The starting design is a 69-residue minibinder that lays its strands and loops against a YopX protein domain-containing protein from Leptospira.

Target sequence: MVPDMAFTIRFRVWDKQEKEFSQKGFSLTLDGKLLKFGQPISNEDNYIVNSFTGLRDKYDKELFEEDIIEHTVAKGGNLTQHTGIIRYNNEHGAFYIENGPPLLQLFSIRKVGNPYENPILYDLYLKSKS

Starting design: MEEFELEDEDGRIVKIYARRYRNYYQLELFIKVDGEWVAIRLILYRDRRGRLRYRLTIQDDDEIIVYYF

Binder residues E28, F30, A39, R41 and Q59 gather around target F107, while binder W37 lies along the target stretch from A74 to L79. Other contacts reach the target's N-terminus and its loop around R56. All structures and binding effects here are computed, not measured. Each mutant is built from, and compared with, the best design so far, called the reference.

The first mutant combines R41K and D62G. Binder R41 touches target F107 and hydrogen-bonds to the L106 backbone, while binder D62 forms a salt bridge with target K75. The pair merits a look because it is predicted to improve binding. K41 keeps the arginine's contacts and also reaches the target's L104 backbone, and G62 trades the salt bridge for a backbone hydrogen bond with target A74. Glycine's flexibility may let the loop settle closer. Both edits are kept.

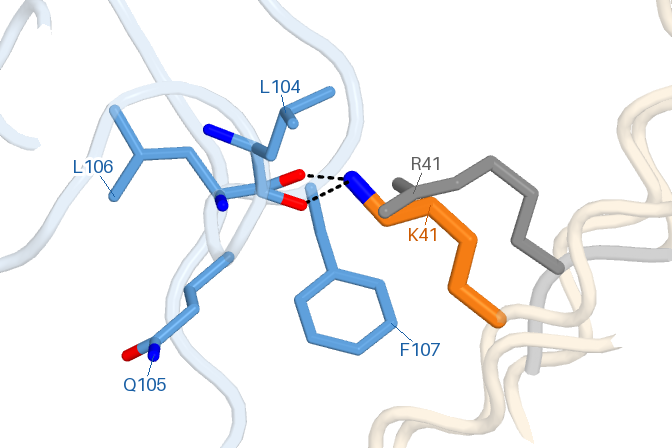
R41K beside target L104, L106 and F107, with the old side chain gray, the new one orange and target residues blue. Dashes in these pictures mark polar contacts in a single prediction; the description keeps to bonds found in a majority of the models.

Next come R19N, Q59M and I64A. Binder R19 pairs with target D60, Q59 touches target V73 and F107 and bonds to the A74 backbone, and I64 rests on target Q105. Modeling suggests a large gain in affinity. M59 lies against target V73, A74 and F107, A64 still meets Q105, and N19 gives up the salt bridge. Methionine plausibly suits this nonpolar patch better than an amide, although its share cannot be separated. All three edits enter the reference.

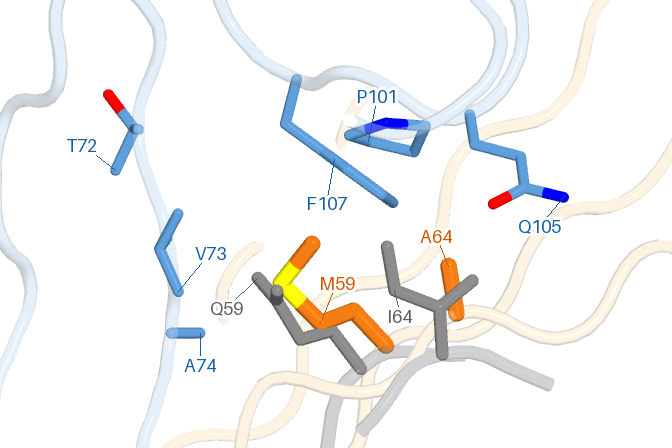
Q59M and I64A with target V73, A74, Q105 and F107.

F30N and R46K replace a ring that covers target T72, L79 and F107 and an arginine that grazes target M5 and A6. Against the reference, the mutant is predicted to lose heavily on binding. Neither new residue holds a lasting contact. The likeliest cause is that a small, polar asparagine cannot cover the nonpolar surface beneath the ring. The reference stands.

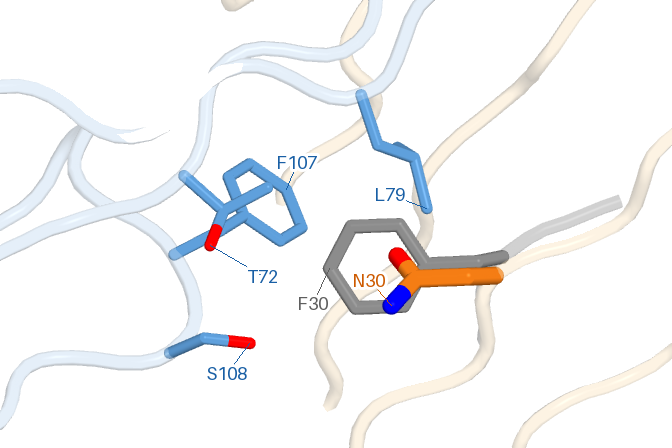
F30N with target T72, L79, F107 and S108.

D61L and Y68A alter the margins: binder D61 only brushes target A74 to G76, and binder Y68 has no stable partner on the target. For predicted binding, the pair is detrimental. L61 is just as loosely engaged and A68 remains out of contact, so the contacts do not explain the loss. Neither edit is kept.

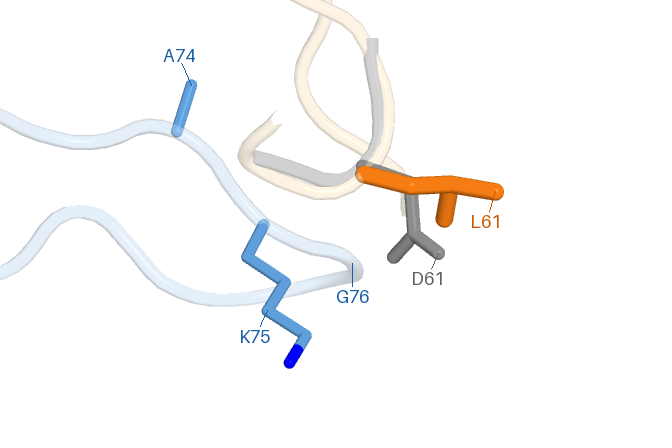
D61L near target A74, K75 and G76.

Consider F30D with T57S, at two binder positions that both touch target F107. The pair is expected to hurt binding severely. S57 keeps its contact and adds a hydrogen bond to the target's L104 backbone, but D30 loses target T72, L79 and F107 and merely skims S108. As with asparagine, removing the large hydrophobic ring probably does the damage. Both edits are dropped.

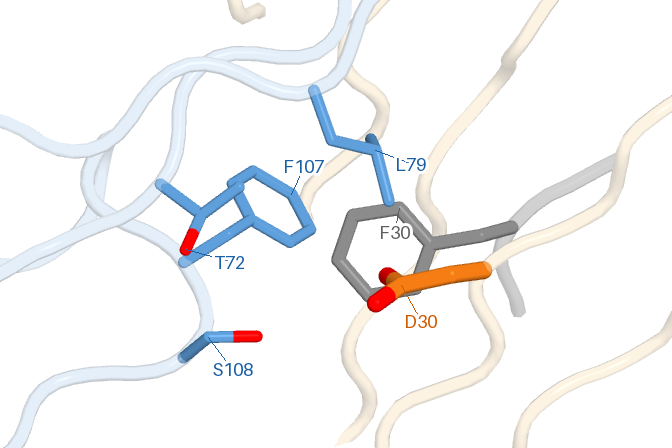
F30D with target T72, L79, F107 and S108.

E36R and D61N remove two binder acids, the first resting on target G76 and the second at the edge of A74 to G76. The pair merits a look because it is predicted to impair binding. Contacts hardly change, with R36 still on target G76. A more positive charge near target K75 could be unfavorable, but this is conjecture. The reference is unchanged.

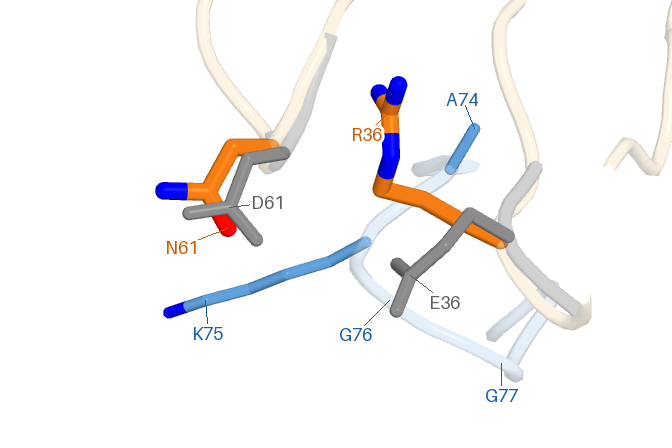
E36R and D61N beside target A74 to G77.

Y21F removes the hydroxyl from a binder ring that lies on target R56 and D60 and hydrogen-bonds to the D57 backbone. Modeling suggests that the binder gains affinity. F21 loses the bond but rests against all three residues. The hydroxyl may have cost more to strip of water than its bond repaid. This mutant becomes the reference.

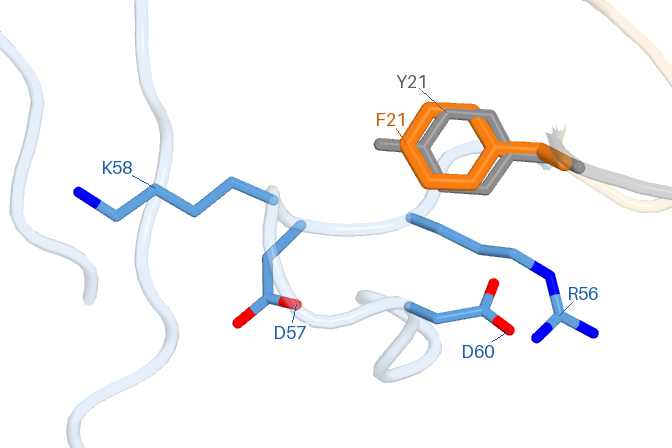
Y21F with target R56, D57, K58 and D60.

F21Y, M59Q and G62D restore three starting residues. In the reference, F21 lies on the target's R56 loop, M59 covers target V73, A74 and F107, and G62 bonds to the A74 backbone. Against that design, the mutant is predicted to lose by a wide margin. Y21 and Q59 recover their hydrogen bonds and D62 its salt bridge, but the packing on target V73 and the glycine's backbone bond disappear. Polar side-chain contacts seem a poor exchange for close fit here, and the reversions are discarded.

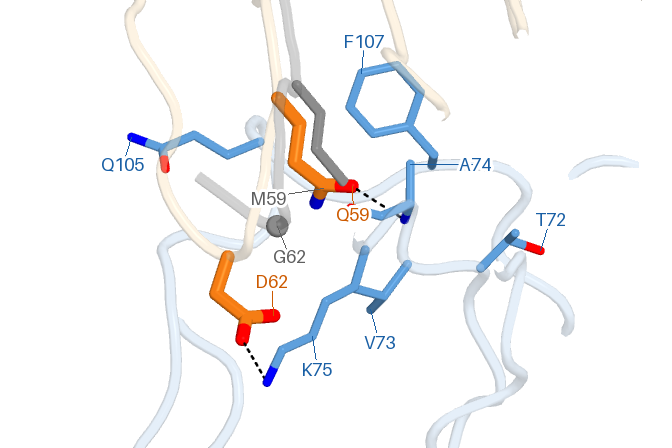
M59Q and G62D with target V73, A74, K75 and F107.

Y24V, K32Y and G35L come together. Binder Y24 touches target M5 and L55 and bonds to the R56 backbone, whereas binder K32 and G35 scarcely reach the target loop at G77. For modeled binding, the set is detrimental. V24 retains only target M5, and the other two positions stay peripheral. Valine probably lacks the reach to bridge the two target segments. None is carried forward.

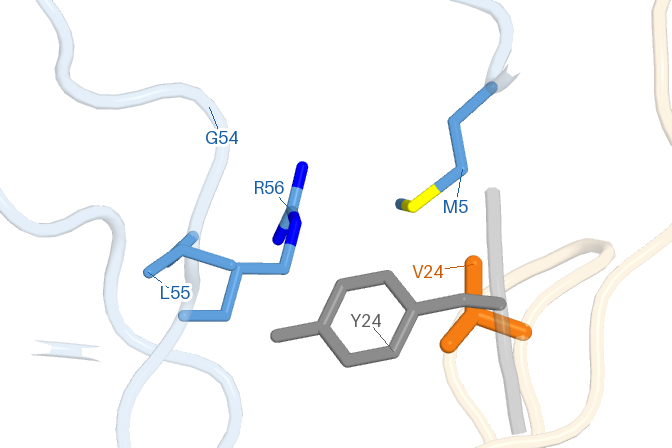
Y24V with target M5, G54, L55 and R56.

Now take N23E and T57V. Binder N23 lightly brushes target M5 to T8, and binder T57 sits on target F107. The pair is expected to help binding. E23 lies against target M5, F7 and F52 and forms a salt bridge with R56, despite the like charge of target E62 nearby. V57 touches target Q105 as well as F107. Either the new charge pair or a less polar neighbor for F107 could account for the gain. Both edits join the reference.

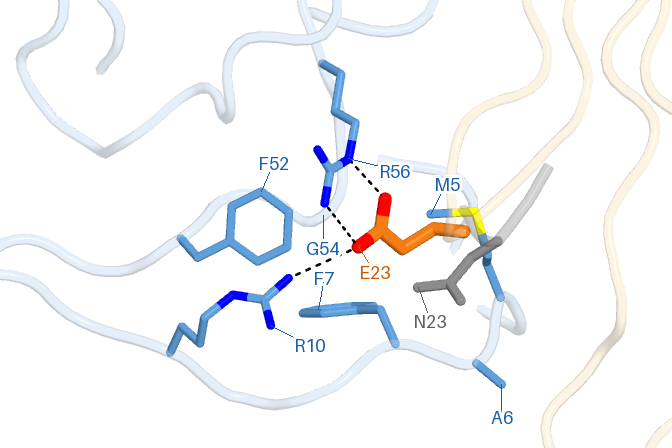
N23E among target M5, F7, F52 and R56.

I43T and D61N change a binder residue that grazes target L104 and another that now rests on target K75. The pair merits a look because it leaves predicted binding about the same. T43 has no lasting contact and N61 only faint ones, suggesting that neither original contact contributes much. The reference is retained.

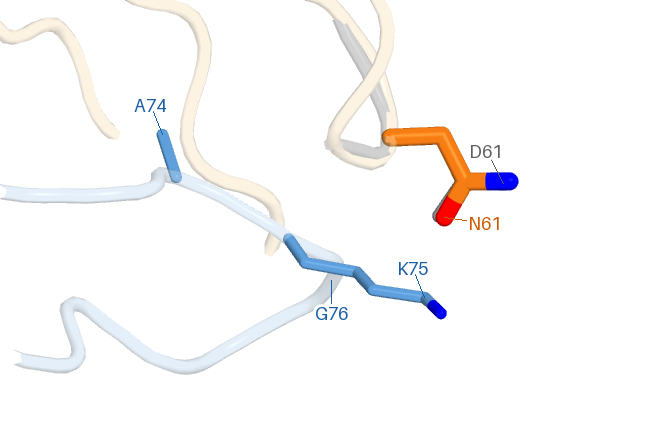
D61N near target A74, K75 and G76.

D61N is then made alone, again replacing the acid beside target K75. Modeling suggests that the binder retains its affinity. N61 just skims target A74 and K75, so the charge appears dispensable. This points to E36R as the likelier cause of the earlier loss, although the reference has since changed. The edit is not adopted.

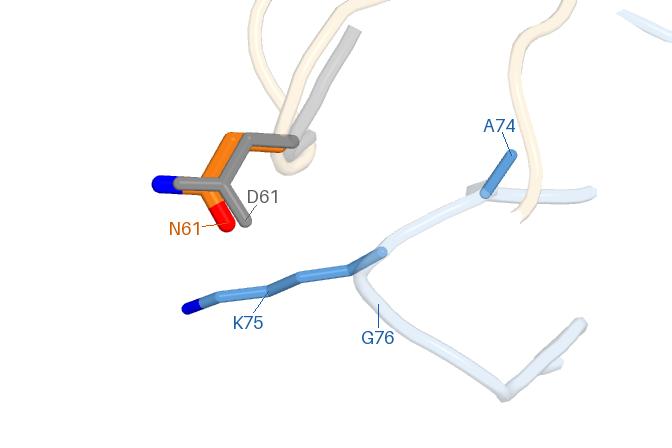
D61N alone, with target A74 to G76.

N19R and K41N replace an asparagine that hardly reaches target K58 and the lysine that bonds to the target backbone at L104 and L106. Against the reference, the mutant is predicted to lose badly on binding. R19 gains a bond to the target's K58 backbone, but N41 keeps only the contact with F107. Asparagine is probably too short to reach the carbonyls at the end of the target helix, where a positive charge is also favorable. Both edits are dropped.

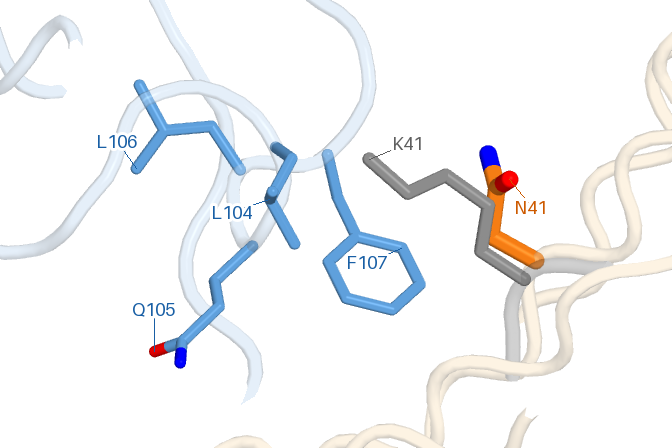
K41N with target L104, Q105, L106 and F107.

W37R and R48K follow. Binder W37 spans target A74 and G77 to L79, with a backbone bond to G76, and binder R48 holds target P3 and D4. For computed binding, the pair is detrimental. Both new residues preserve the hydrogen bonds, and R37 covers the same stretch, but K48 no longer lies against target D4. A flexible, charged arginine may be a poor substitute for the broad indole ring, though either edit could be responsible. Neither is kept.

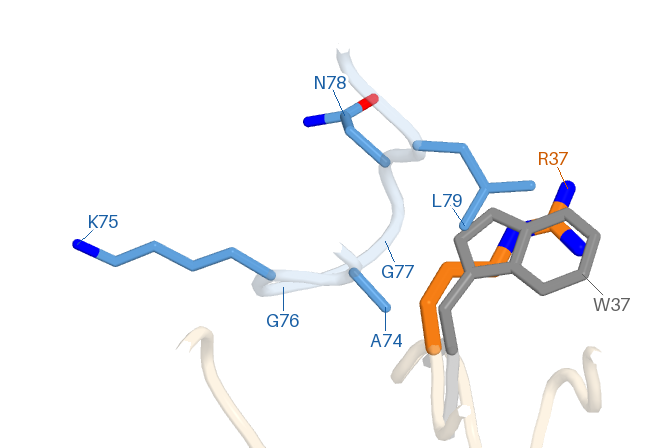
W37R along target A74 to L79.

Consider Y17I, R22P and V66T. Binder Y17 now has no firm contact, R22 sits near the like charges of target R10 and R56, and V66 touches target L104 and Q105. The set is not expected to change binding appreciably. I17 grazes target S108, P22 rests on target R56, and T66 swaps its packing for a hydrogen bond to target Q105. The effects may be small or may cancel. The reference stays.

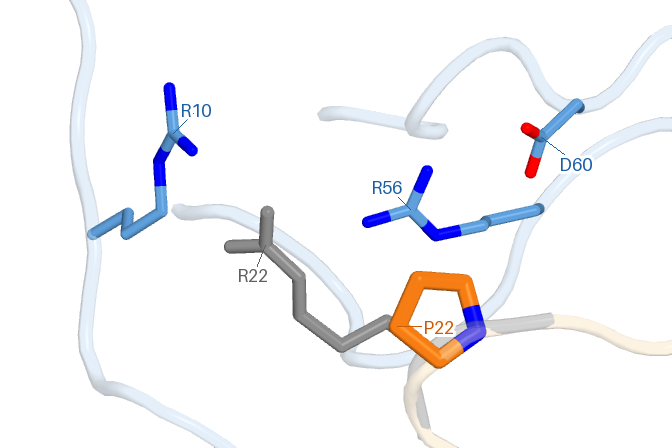
R22P near target R10, R56 and D60.

R22P by itself removes the binder's positive charge beside target R10 and R56. It merits a look because predicted binding hardly moves. P22 again lies on target R56. The apparent repulsion may cost little, perhaps because water screens it, and the edit is not taken up.

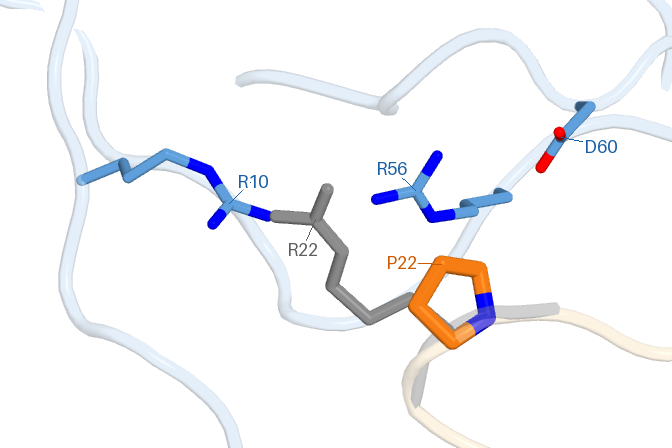
R22P alone, with target R10, R56 and D60.

W37V and K41V shorten both the residue lying along target A74 to L79 and the one bonded to target L104 and L106. Modeling suggests a large loss of affinity. The binder can no longer be placed reliably on the target, so no new contacts can be described. Valine presumably supplies neither the ring's surface nor the lysine's hydrogen bonds. The mutant is set aside.

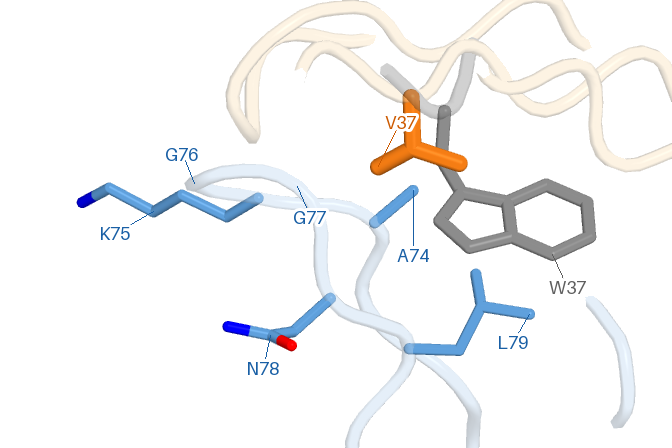
W37V with target A74 to L79.

E28Y replaces a binder glutamate that touches target F107 and hydrogen-bonds to the S108 backbone. Against the reference, it is predicted to lose heavily on binding. The modeled complex is too uncertain to read contacts from. A bulky ring may crowd target F107 while forfeiting the backbone bond, and the edit is rejected.

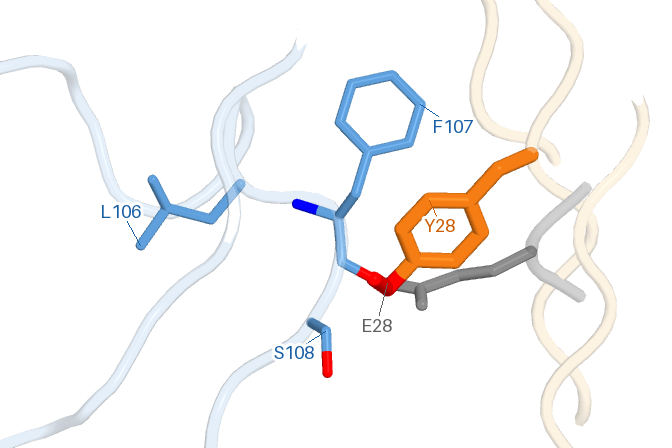
E28Y with target L106, F107 and S108.

The best design overall carries R19N, Y21F, N23E, R41K, T57V, Q59M, D62G and I64A. Its interface is modeled with confidence, and it is predicted to bind far better than the start.

Final design: MEEFELEDEDGRIVKIYANRFREYYQLELFIKVDGEWVAIKLILYRDRRGRLRYRLVIMDDGEAIVYYF

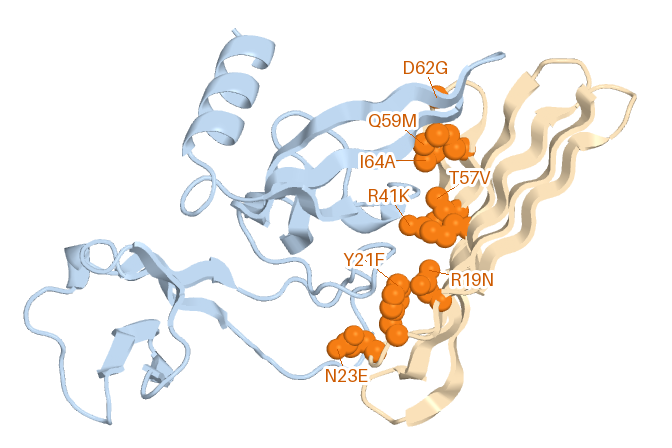
The final complex, with the target pale blue, the binder pale orange and side chains that differ from the start as orange spheres.

The predictions favor a binder that surrounds target F107 with nonpolar side chains: an aromatic ring at binder position 30, methionine at 59 and valine at 57. Beside these, they favor polar groups that reach the target backbone, glutamate at 28 and lysine at 41. Binder W37 and G62 hold the target stretch from A74 to L79, while binder F21, E23 and Y24 meet the region around target R56 with rings and a complementary charge. Among these preferences, only those at 21 and 28 rest on single edits; the rest are inferred from combinations.

The predictions disfavor small polar residues at binder position 30, short side chains at 24 or 41, tyrosine at 28, loss of the ring at 37 and probably arginine at 36. Proline at 22 and asparagine at 61 are tolerated. On this target, an added hydrogen bond or salt bridge is not expected to pay if it comes at the price of close packing.